# Substitutions in a minibinder against Methylobacterium PilT

The site considered here on the twitching motility protein PilT of Methylobacterium poses a problem of mixed chemistry. Its largely helical surface presents alanines, leucines and phenylalanines among arginines and glutamates, so a binder has to cover nonpolar groups without stripping water from charges that it cannot pair.

Target sequence: MTTDLVFVDTNVFLYARDDRYPDKQRTVTHWLATLAAREALVVSPQVIGEIHNAVLRGKVAVDSAEMRRMTLELQPFSQGATDLELITRAWSIRTETTFQWWDCIILAAATRAGCRYLLSEDYQHDRTVRGTTILNPFMVGPEAVVTEH

Starting minibinder, 82 residues: MKKKFRQKMMAFFLSGNIELAKEFAKEWLKKNGLTEEDLEYIYKHRDEFLEFFENVPDDEDSTPRELFEEFKEFMKEKGIDE

The two are predicted to dock like this:
Amino acid sequence: MTTDLVFVDTNVFLYARDDRYPDKQRTVTHWLATLAAREALVVSPQVIGEIHNAVLRGKVAVDSAEMRRMTLELQPFSQGATDLELITRAWSIRTETTFQWWDCIILAAATRAGCRYLLSEDYQHDRTVRGTTILNPFMVGPEAVVTEH
Amino acid sequence: MKKKFRQKMMAFFLSGNIELAKEFAKEWLKKNGLTEEDLEYIYKHRDEFLEFFENVPDDEDSTPRELFEEFKEFMKEKGIDE
Repeated sequence: MTTDLVFVDTNVFLYARDDRYPDKQRTVTHWLATLAAREALVVSPQVIGEIHNAVLRGKVAVDSAEMRRMTLELQPFSQGATDLELITRAWSIRTETTFQWWDCIILAAATRAGCRYLLSEDYQHDRTVRGTTILNPFMVGPEAVVTEH
Repeated sequence: MKKKFRQKMMAFFLSGNIELAKEFAKEWLKKNGLTEEDLEYIYKHRDEFLEFFENVPDDEDSTPRELFEEFKEFMKEKGIDE
């Protein structure tokens, strides 16, 4: 069984809770539901921490009880730790690219987890870094990662 | 099965919008003998649903329908659902 894993960036989860942008909300919810149903959804503790920080800064209207639920809901999808091996991997990516440091950390987590794709709005769509291809969830649908017959 | 059932419900609920959850869950619910009302019940009681998995051993033979019935019994024991 080969299911392509998809690492999901912080903002995808924030759009899922953001009623100000209902079309984007629907799009990312469809992505998340599809990925989870196929056991393909991956995050890291850093992504969960960034969600928490965004809520505390008021970026989305989520109260503290709902923030706690979001953390618990994402726990089954979280892989890895922010350890020295990850940092070293991120540094190596930094020397080969012009990505900002925290973006290198995300890519390091995605590549270490063996993710074929990184789902993010913020980077160059369709760029491949160390075998991980960046997909913008608003430019392609989940059919881009679930077609295998 | 209990871990997969939990994961599926959490994925359906990630938006915090029950109508979106129903829309994306429709086929899965039908396949597993569950209704939109069953999903709505779980959503209404998300805190208790998360607690349920702390107290129930993982049984690979349980179906989603059977797990939902176990959850309803858990809710009766807590005095929340008569």

All structures and effects on binding described here come from computation rather than experiment. Each variant carries substitutions in the parent, meaning the best binder design up to that point.

## Variant 1: L14Q/F24S/R46A

Binder Leu14, in a loop, lies against target Glu73 and Leu74 and hydrogen-bonds through its backbone to target Arg17. In binder helix 1, Phe24 covers target His30 and Ala33, and in helix 3, Arg46 forms a salt bridge with target Glu66. The complex bearing L14Q/F24S/R46A is predicted to be looser than the parent's.

No reliable binding mode emerges. Removing two hydrophobic side chains and an ion pair may be responsible, but their shares cannot be separated.

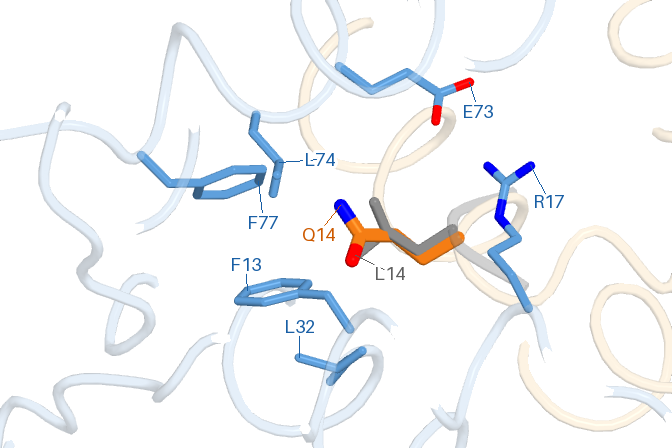
L14Q laid onto the parent's pose, with the old side chain gray, the new one orange, and target residues including Arg17, Glu73 and Leu74 blue. These views use one predicted model apiece and draw its polar contacts as dashes; the description keeps to bonds found in a majority of the models.

## Variant 2: L20I/R46M/D47A

Binder Leu20, in helix 1, rests on target Thr29, while binder Arg46 and Asp47 pair with target Glu66 and Arg69, respectively. Predicted affinity after these substitutions stands below the parent's.

The binder cannot be placed with confidence, plausibly because helix 3 has lost two complementary charges.

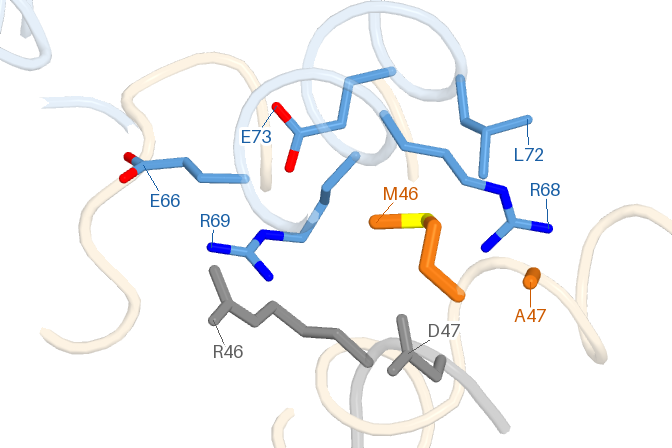
R46M and D47A with target Glu66, Arg69 and neighboring residues.

## Variant 3: K4A

Binder Lys4, in the N-terminal loop, has no persistent contact with the target. As a variant of the parent, K4A is predicted to be an equally effective binder, and it is not kept.

Ala4 is similarly unengaged, which probably explains the tolerance. Binder Leu20 gains contact with target Arg26, while binder Gln7 loses its packing against target Pro76.

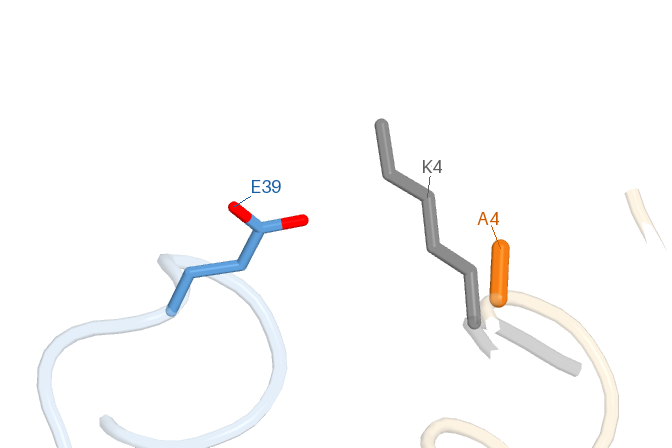
K4A shown with target Glu39.

## Variant 4: L14K/F24Q/D47E

Binder Leu14 contacts target Arg17, Glu73 and Leu74, binder Phe24 covers target His30 and Ala33, and binder Asp47 pairs with target Arg69. The prediction for L14K/F24Q/D47E is that binding goes down.

The resulting pose is uncertain. D47E preserves charge, so suspicion falls more on the two polar replacements of hydrophobic residues, though neither is tested alone.

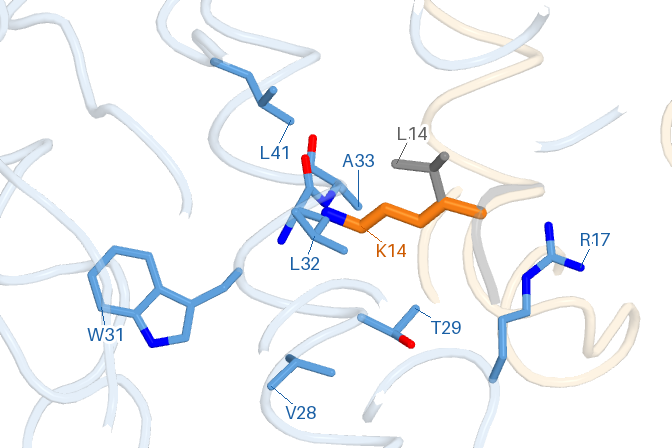
L14K laid onto the parent's pose, with target residues including Arg17, Thr29 and Leu32.

## Variant 5: R46M

Binder Arg46 pairs with target Glu66 but also lies against the like-charged target Arg69. The complex bearing R46M is expected to be looser than the parent's.

No dependable pose results. Methionine keeps a long side chain and removes any repulsion, so the positive charge apparently earns more from nearby glutamate than it costs beside target Arg69. This may also contribute to variants 1 and 2.

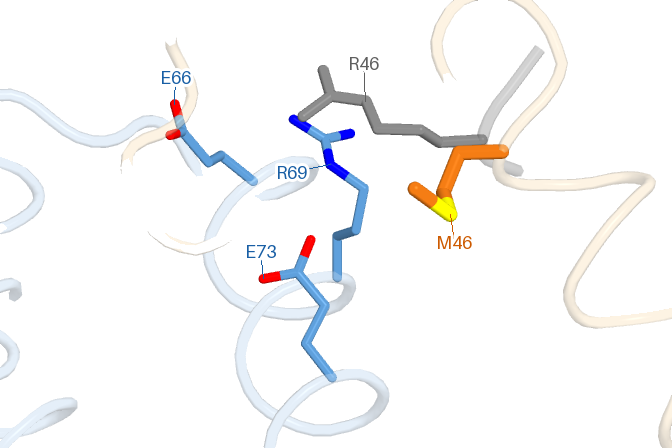
R46M with target Glu66, Arg69 and Glu73.

## Variant 6: M10V

The binder's loop residue Met10 leans on target Glu73. Computed affinity after M10V stands level with that of the parent, which is retained.

Val10 reaches the same glutamate, suggesting that this contact does not need methionine's length. Binder Gln7 and Leu50 pick up target Phe77 and Glu73, respectively, while binder Leu20 leaves target Thr29.

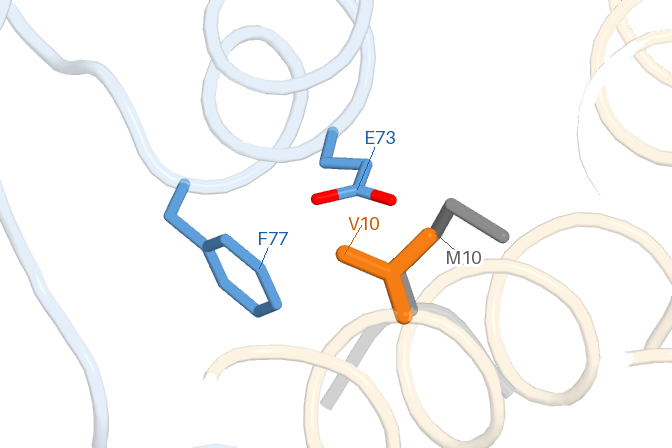
M10V with target Glu73 and Phe77.

## Variant 7: F13Y/L14G/F24L

Binder Phe13 only grazes target Arg17 and Glu73, whereas binder Leu14 sits against target Glu73 and Leu74, and binder Phe24 against target His30 and Ala33. This variant is predicted to be a weaker binder than the parent.

Its placement is unresolved. Glycine removes the leucine side chain and frees the backbone, a plausible cause, although either aromatic replacement could contribute.

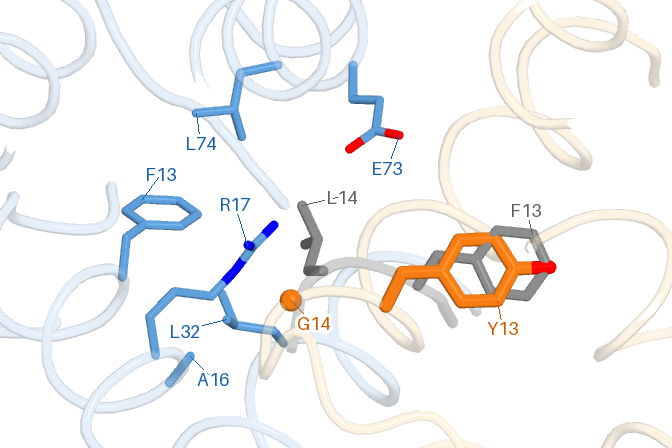
L14G and F13Y with target residues including Arg17, Leu32, Glu73 and Leu74.

## Variant 8: M10N

Binder Met10, which contacts target Glu73, becomes a shorter, polar residue. The computed call for M10N is that binding stays flat, and the parent is unchanged.

Asn10 keeps the contact and adds a hydrogen bond to the backbone of target Glu73, perhaps only repaying the cost of desolvating the amide. Binder Lys4, Gln7 and Phe12 gain contacts, while binder Ala11 loses its packing against target Ala36.

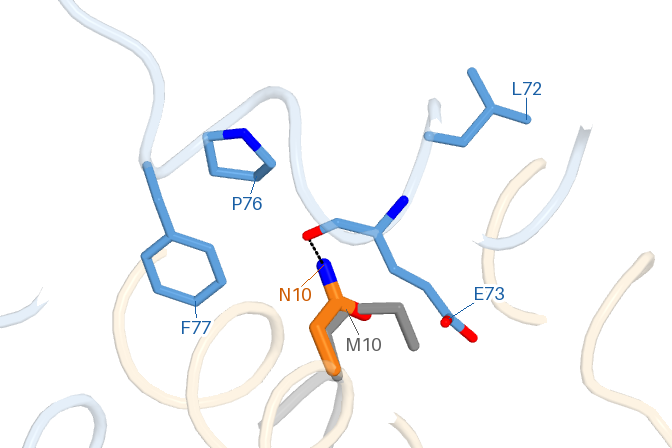
M10N with target Leu72, Glu73, Pro76 and Phe77.

## Variant 9: L14F/E23R/L50K

Binder Leu14 meets target Glu73 and Leu74, binder Glu23 in helix 1 has no lasting partner, and binder Leu50 in helix 3 meets target Leu72. The modelled complex with these substitutions is likely looser than the parent's.

No trustworthy pose is obtained. Phenylalanine may crowd the loop's site, and lysine may bring a charge against a nonpolar surface, but neither effect is isolated.

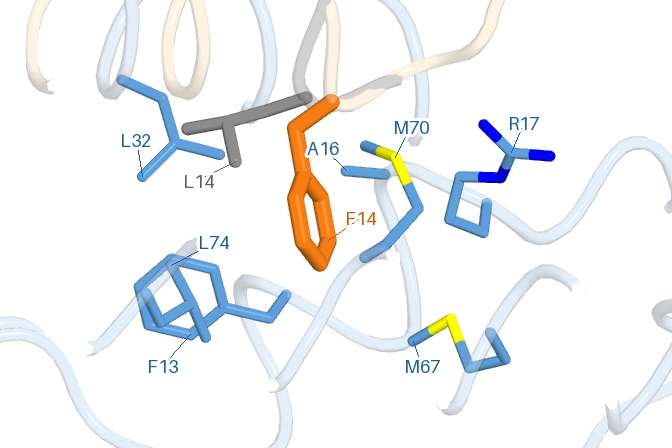
L14F with target residues including Phe13, Arg17, Met70 and Leu74.

## Variant 10: A25N

Binder Ala25, in helix 1, makes no consistent contact with the target. Predicted affinity after A25N stands above the parent's, and this variant becomes the parent.

Asn25 merely brushes target Ala33, too little to explain the gain. The effect may be indirect: binder Lys4 now meets target Glu39, and binder Arg6 and Gln7 engage target Pro76, the latter by a hydrogen bond to its backbone. Binder Ala11 eases away from target Ala36.

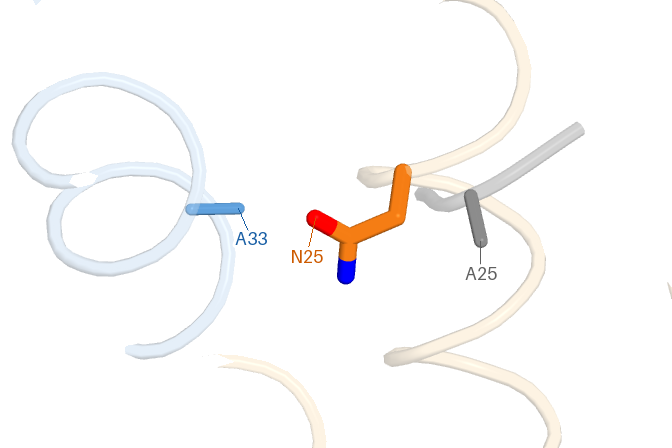
A25N with target Ala33.

## Variant 11: A11G

The binder's loop residue Ala11 lightly contacts target Ala36 and Phe77. As a variant of the parent, A11G is predicted to be a weaker binder.

The binding mode becomes uncertain. Since little direct contact is at stake, added flexibility may unsettle the loop as it is arranged in this parent.

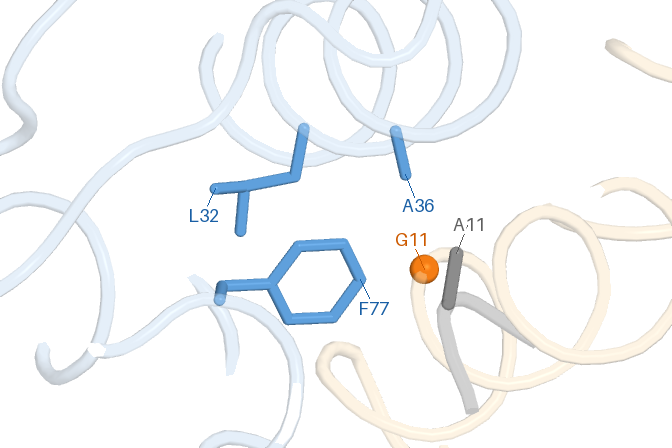
A11G with target Leu32, Ala36 and Phe77.

## Variant 12: K4E/A11G

In this parent, binder Lys4 forms a salt bridge with target Glu39, and binder Ala11 skims target Ala36 and Phe77. The prediction for K4E/A11G is that binding falls sharply.

Again no pose is well defined. The loss exceeds that of A11G alone, suggesting repulsion between binder Glu4 and target Glu39. The tolerated K4A, by contrast, adds no negative charge and removes no established bridge.

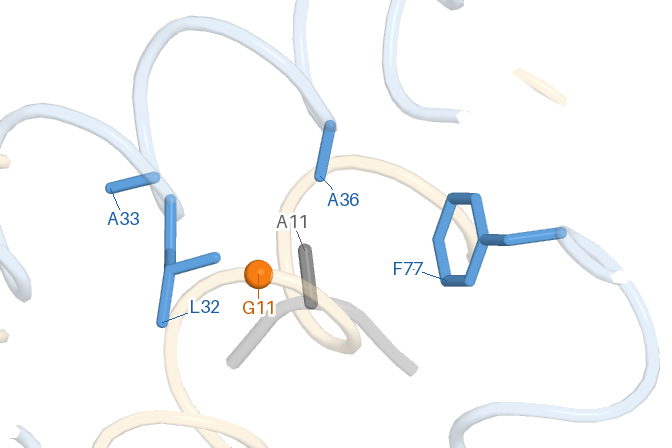
A11G with target Leu32, Ala33, Ala36 and Phe77.

## Variant 13: Q7R/S15P/L50I

Binder Gln7 lies on target Pro76 and Phe77, hydrogen-bonding to the proline's backbone. Binder Ser15 touches target Thr29, and binder Leu50 touches target Arg69 and Leu72. The complex bearing Q7R/S15P/L50I is predicted to be tighter than the parent's, and all three are carried forward.

Arg7 keeps the packing and trades the hydrogen bond for a salt bridge with target Glu39. Pro15 stays on target Thr29 and may stiffen the loop, while Ile50 additionally reaches target Glu73. Binder Lys8 gains a hydrogen bond to the backbone of target Ala33. Any of these changes could contribute.

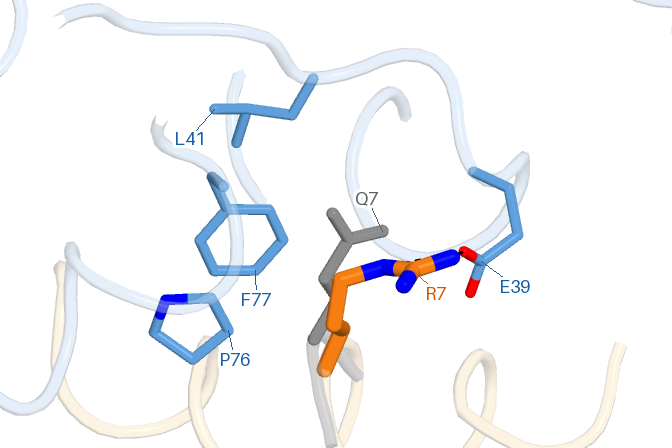
Q7R with target Glu39, Leu41, Pro76 and Phe77.

## Variant 14: R7Q/E54M

Binder Arg7 bridges to target Glu39 and lies on target Pro76 and Phe77, while binder Glu54 in helix 3 just reaches target Leu72. Expected affinity after R7Q/E54M stands below the parent's.

Gln7 recovers its hydrogen bond to the backbone of target Pro76, and Met54 makes only marginal contact with target Leu72 and Gln75. The lost salt bridge is a likely cause, although E54M cannot be excluded.

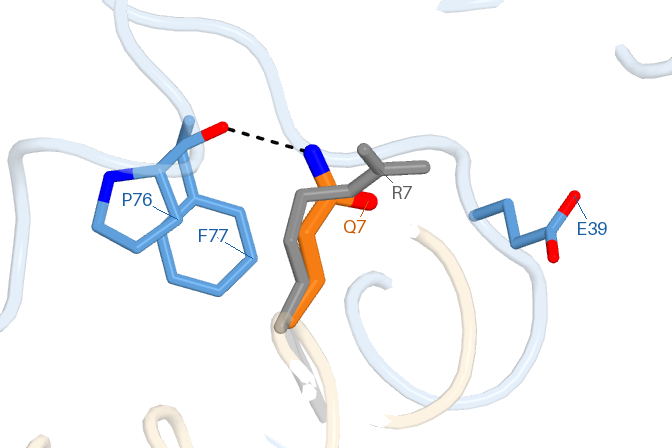
R7Q with target Glu39, Pro76 and Phe77.

## Variant 15: A11G/L14I

Binder Ala11 now rests on target Phe77, and binder Leu14 on target Phe13 and Leu74. This variant is predicted to be a stronger binder than the parent, and replaces it.

The pose shifts, leaving Gly11 only glancing contacts with target Ala36 and Ala37, and Ile14 with target Arg17 and Glu73. Neighbors take over: binder Lys8, Met9 and Phe13 gain target Glu39, Glu73 and Ala36, respectively, while binder Lys4 and Arg7 release target Glu39. Because A11G alone is unfavorable in an earlier parent, its effect appears to depend on context. Glycine may permit a loop arrangement that Ile14, or the substitutions of variant 13, can support.

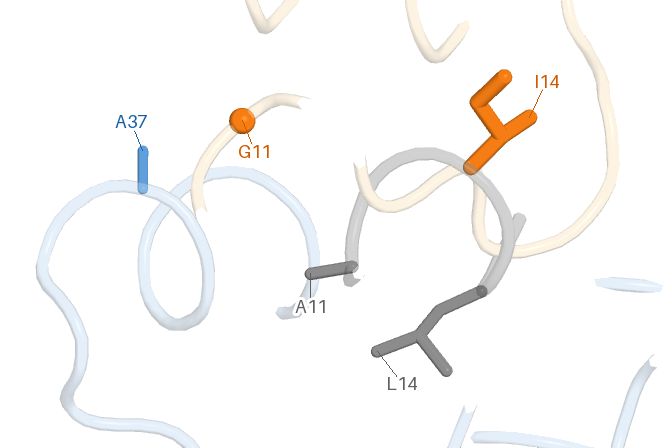
L14I and A11G with target Ala37, the old binder laid onto the new pose.

## Variant 16: R7Q/E54M

In the shifted parent, binder Arg7 scarcely contacts target Pro76, and binder Glu54 only skirts target Leu72 and Gln75. The computed call for R7Q/E54M here is that binding drops steeply.

Gln7 meets target Glu39 and Phe77 and hydrogen-bonds to the backbone of target Leu41, while Met54 remains peripheral. However, the pose moves, taking binder Met9 off target Glu73 and binder Phe13 off target Ala36 and Leu41. The local gains seem to cost more valuable packing elsewhere.

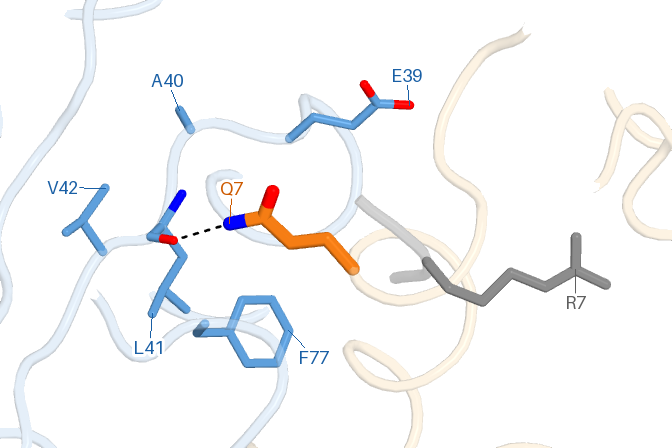
R7Q with target residues including Glu39, Leu41 and Phe77, the old binder laid onto the new pose.

## Variant 17: M9L/P15S/N25G

Binder Met9 spans target Glu73, Pro76 and Phe77. Binder Pro15 sits on target Thr29 and Leu32, its backbone hydrogen-bonded to target Arg17, and binder Asn25 grazes target Ala33 and Ala37. The complex bearing M9L/P15S/N25G is predicted to be far looser than the parent's.

In an altered pose, Leu9 and Gly25 have no stable partners, Ser15 meets target Ala16 and Thr29, and binder Phe13 loses target Ala36 and Leu41. Methionine's reach and proline's rigidity may both be missed, and glycine may weaken helix 1.

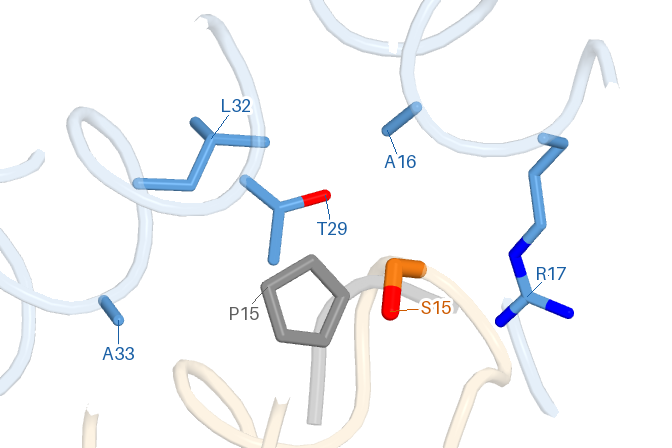
P15S with target residues including Ala16, Arg17, Thr29 and Leu32.

## Variant 18: K8Q/I80L

Binder Lys8 lies against target Glu39, while binder Ile80, in the C-terminal loop, has no sustained target contact. Predicted affinity after K8Q/I80L stands far below the parent's.

Gln8 hydrogen-bonds to the backbone of target Ala37, and Leu80 remains unengaged. As the pose shifts, binder Lys4 and Arg7 return to target Glu39, but binder Met9 loses target Glu73 and binder Phe13 again loses target Ala36 and Leu41. Lys8 may help to position the loop, though K8Q is not tested alone.

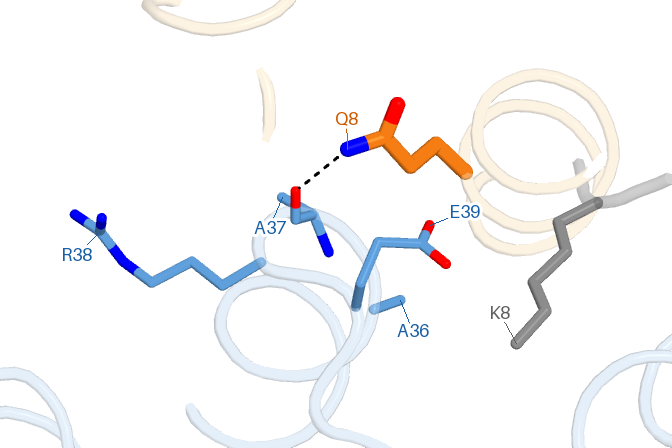
K8Q with target Ala36, Ala37, Arg38 and Glu39, the old binder laid onto the new pose.

## Q7R/A11G/L14I/S15P/A25N/L50I and the preferences of the site

The best design overall is variant 15, which has a confidently modelled interface and is predicted to bind far better than the starting design.

Final sequence: MKKKFRRKMMGFFIPGNIELAKEFNKEWLKKNGLTEEDLEYIYKHRDEFIEFFENVPDDEDSTPRELFEEFKEFMKEKGIDE

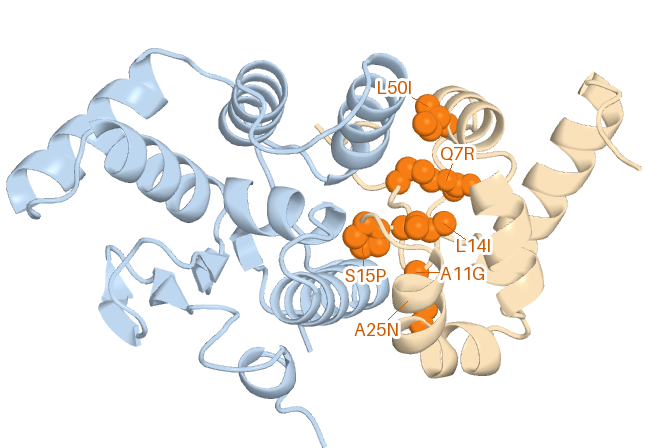
The final complex, with the target pale blue, the binder pale orange and side chains that differ from the start as orange spheres.

The predictions favor a binder loop that lays hydrophobic side chains across the site. The aromatic binder Phe13 contacts target Ala36, Leu41, Glu73, Leu74 and Phe77, the flexible binder Met9 covers target Pro76 and Phe77, and binder Pro15 meets target Thr29 and Leu32 while offering its backbone to target Arg17. On the binder's helices, Leu20 and Phe24 cover the surface around target Thr29, and Trp28, Ile50 and Phe53 meet target Ala37, Leu72 and Pro76, respectively.

Around this packing, the predictions favor complementary charges. The clearest case is binder Arg46, which pairs with target Glu66 and Glu73. Binder Asp47 and Glu23 pair with target Arg69 and Arg26, and basic residues at binder positions 7 and 8 appear to suit the region around target Glu39.

The predictions disfavor neutralizing binder Arg46 and placing an acid near target Glu39. On the weaker evidence of combined substitutions, they also disfavor polar residues at binder positions 14, 24 and 50, and glycine or phenylalanine at 14. Glycine at binder position 11 is favored only in the rearranged loop containing Ile14. Once that arrangement is reached, the changes to avoid are those that draw binder Phe13 away from target Ala36 and Leu41, even when they add a hydrogen bond.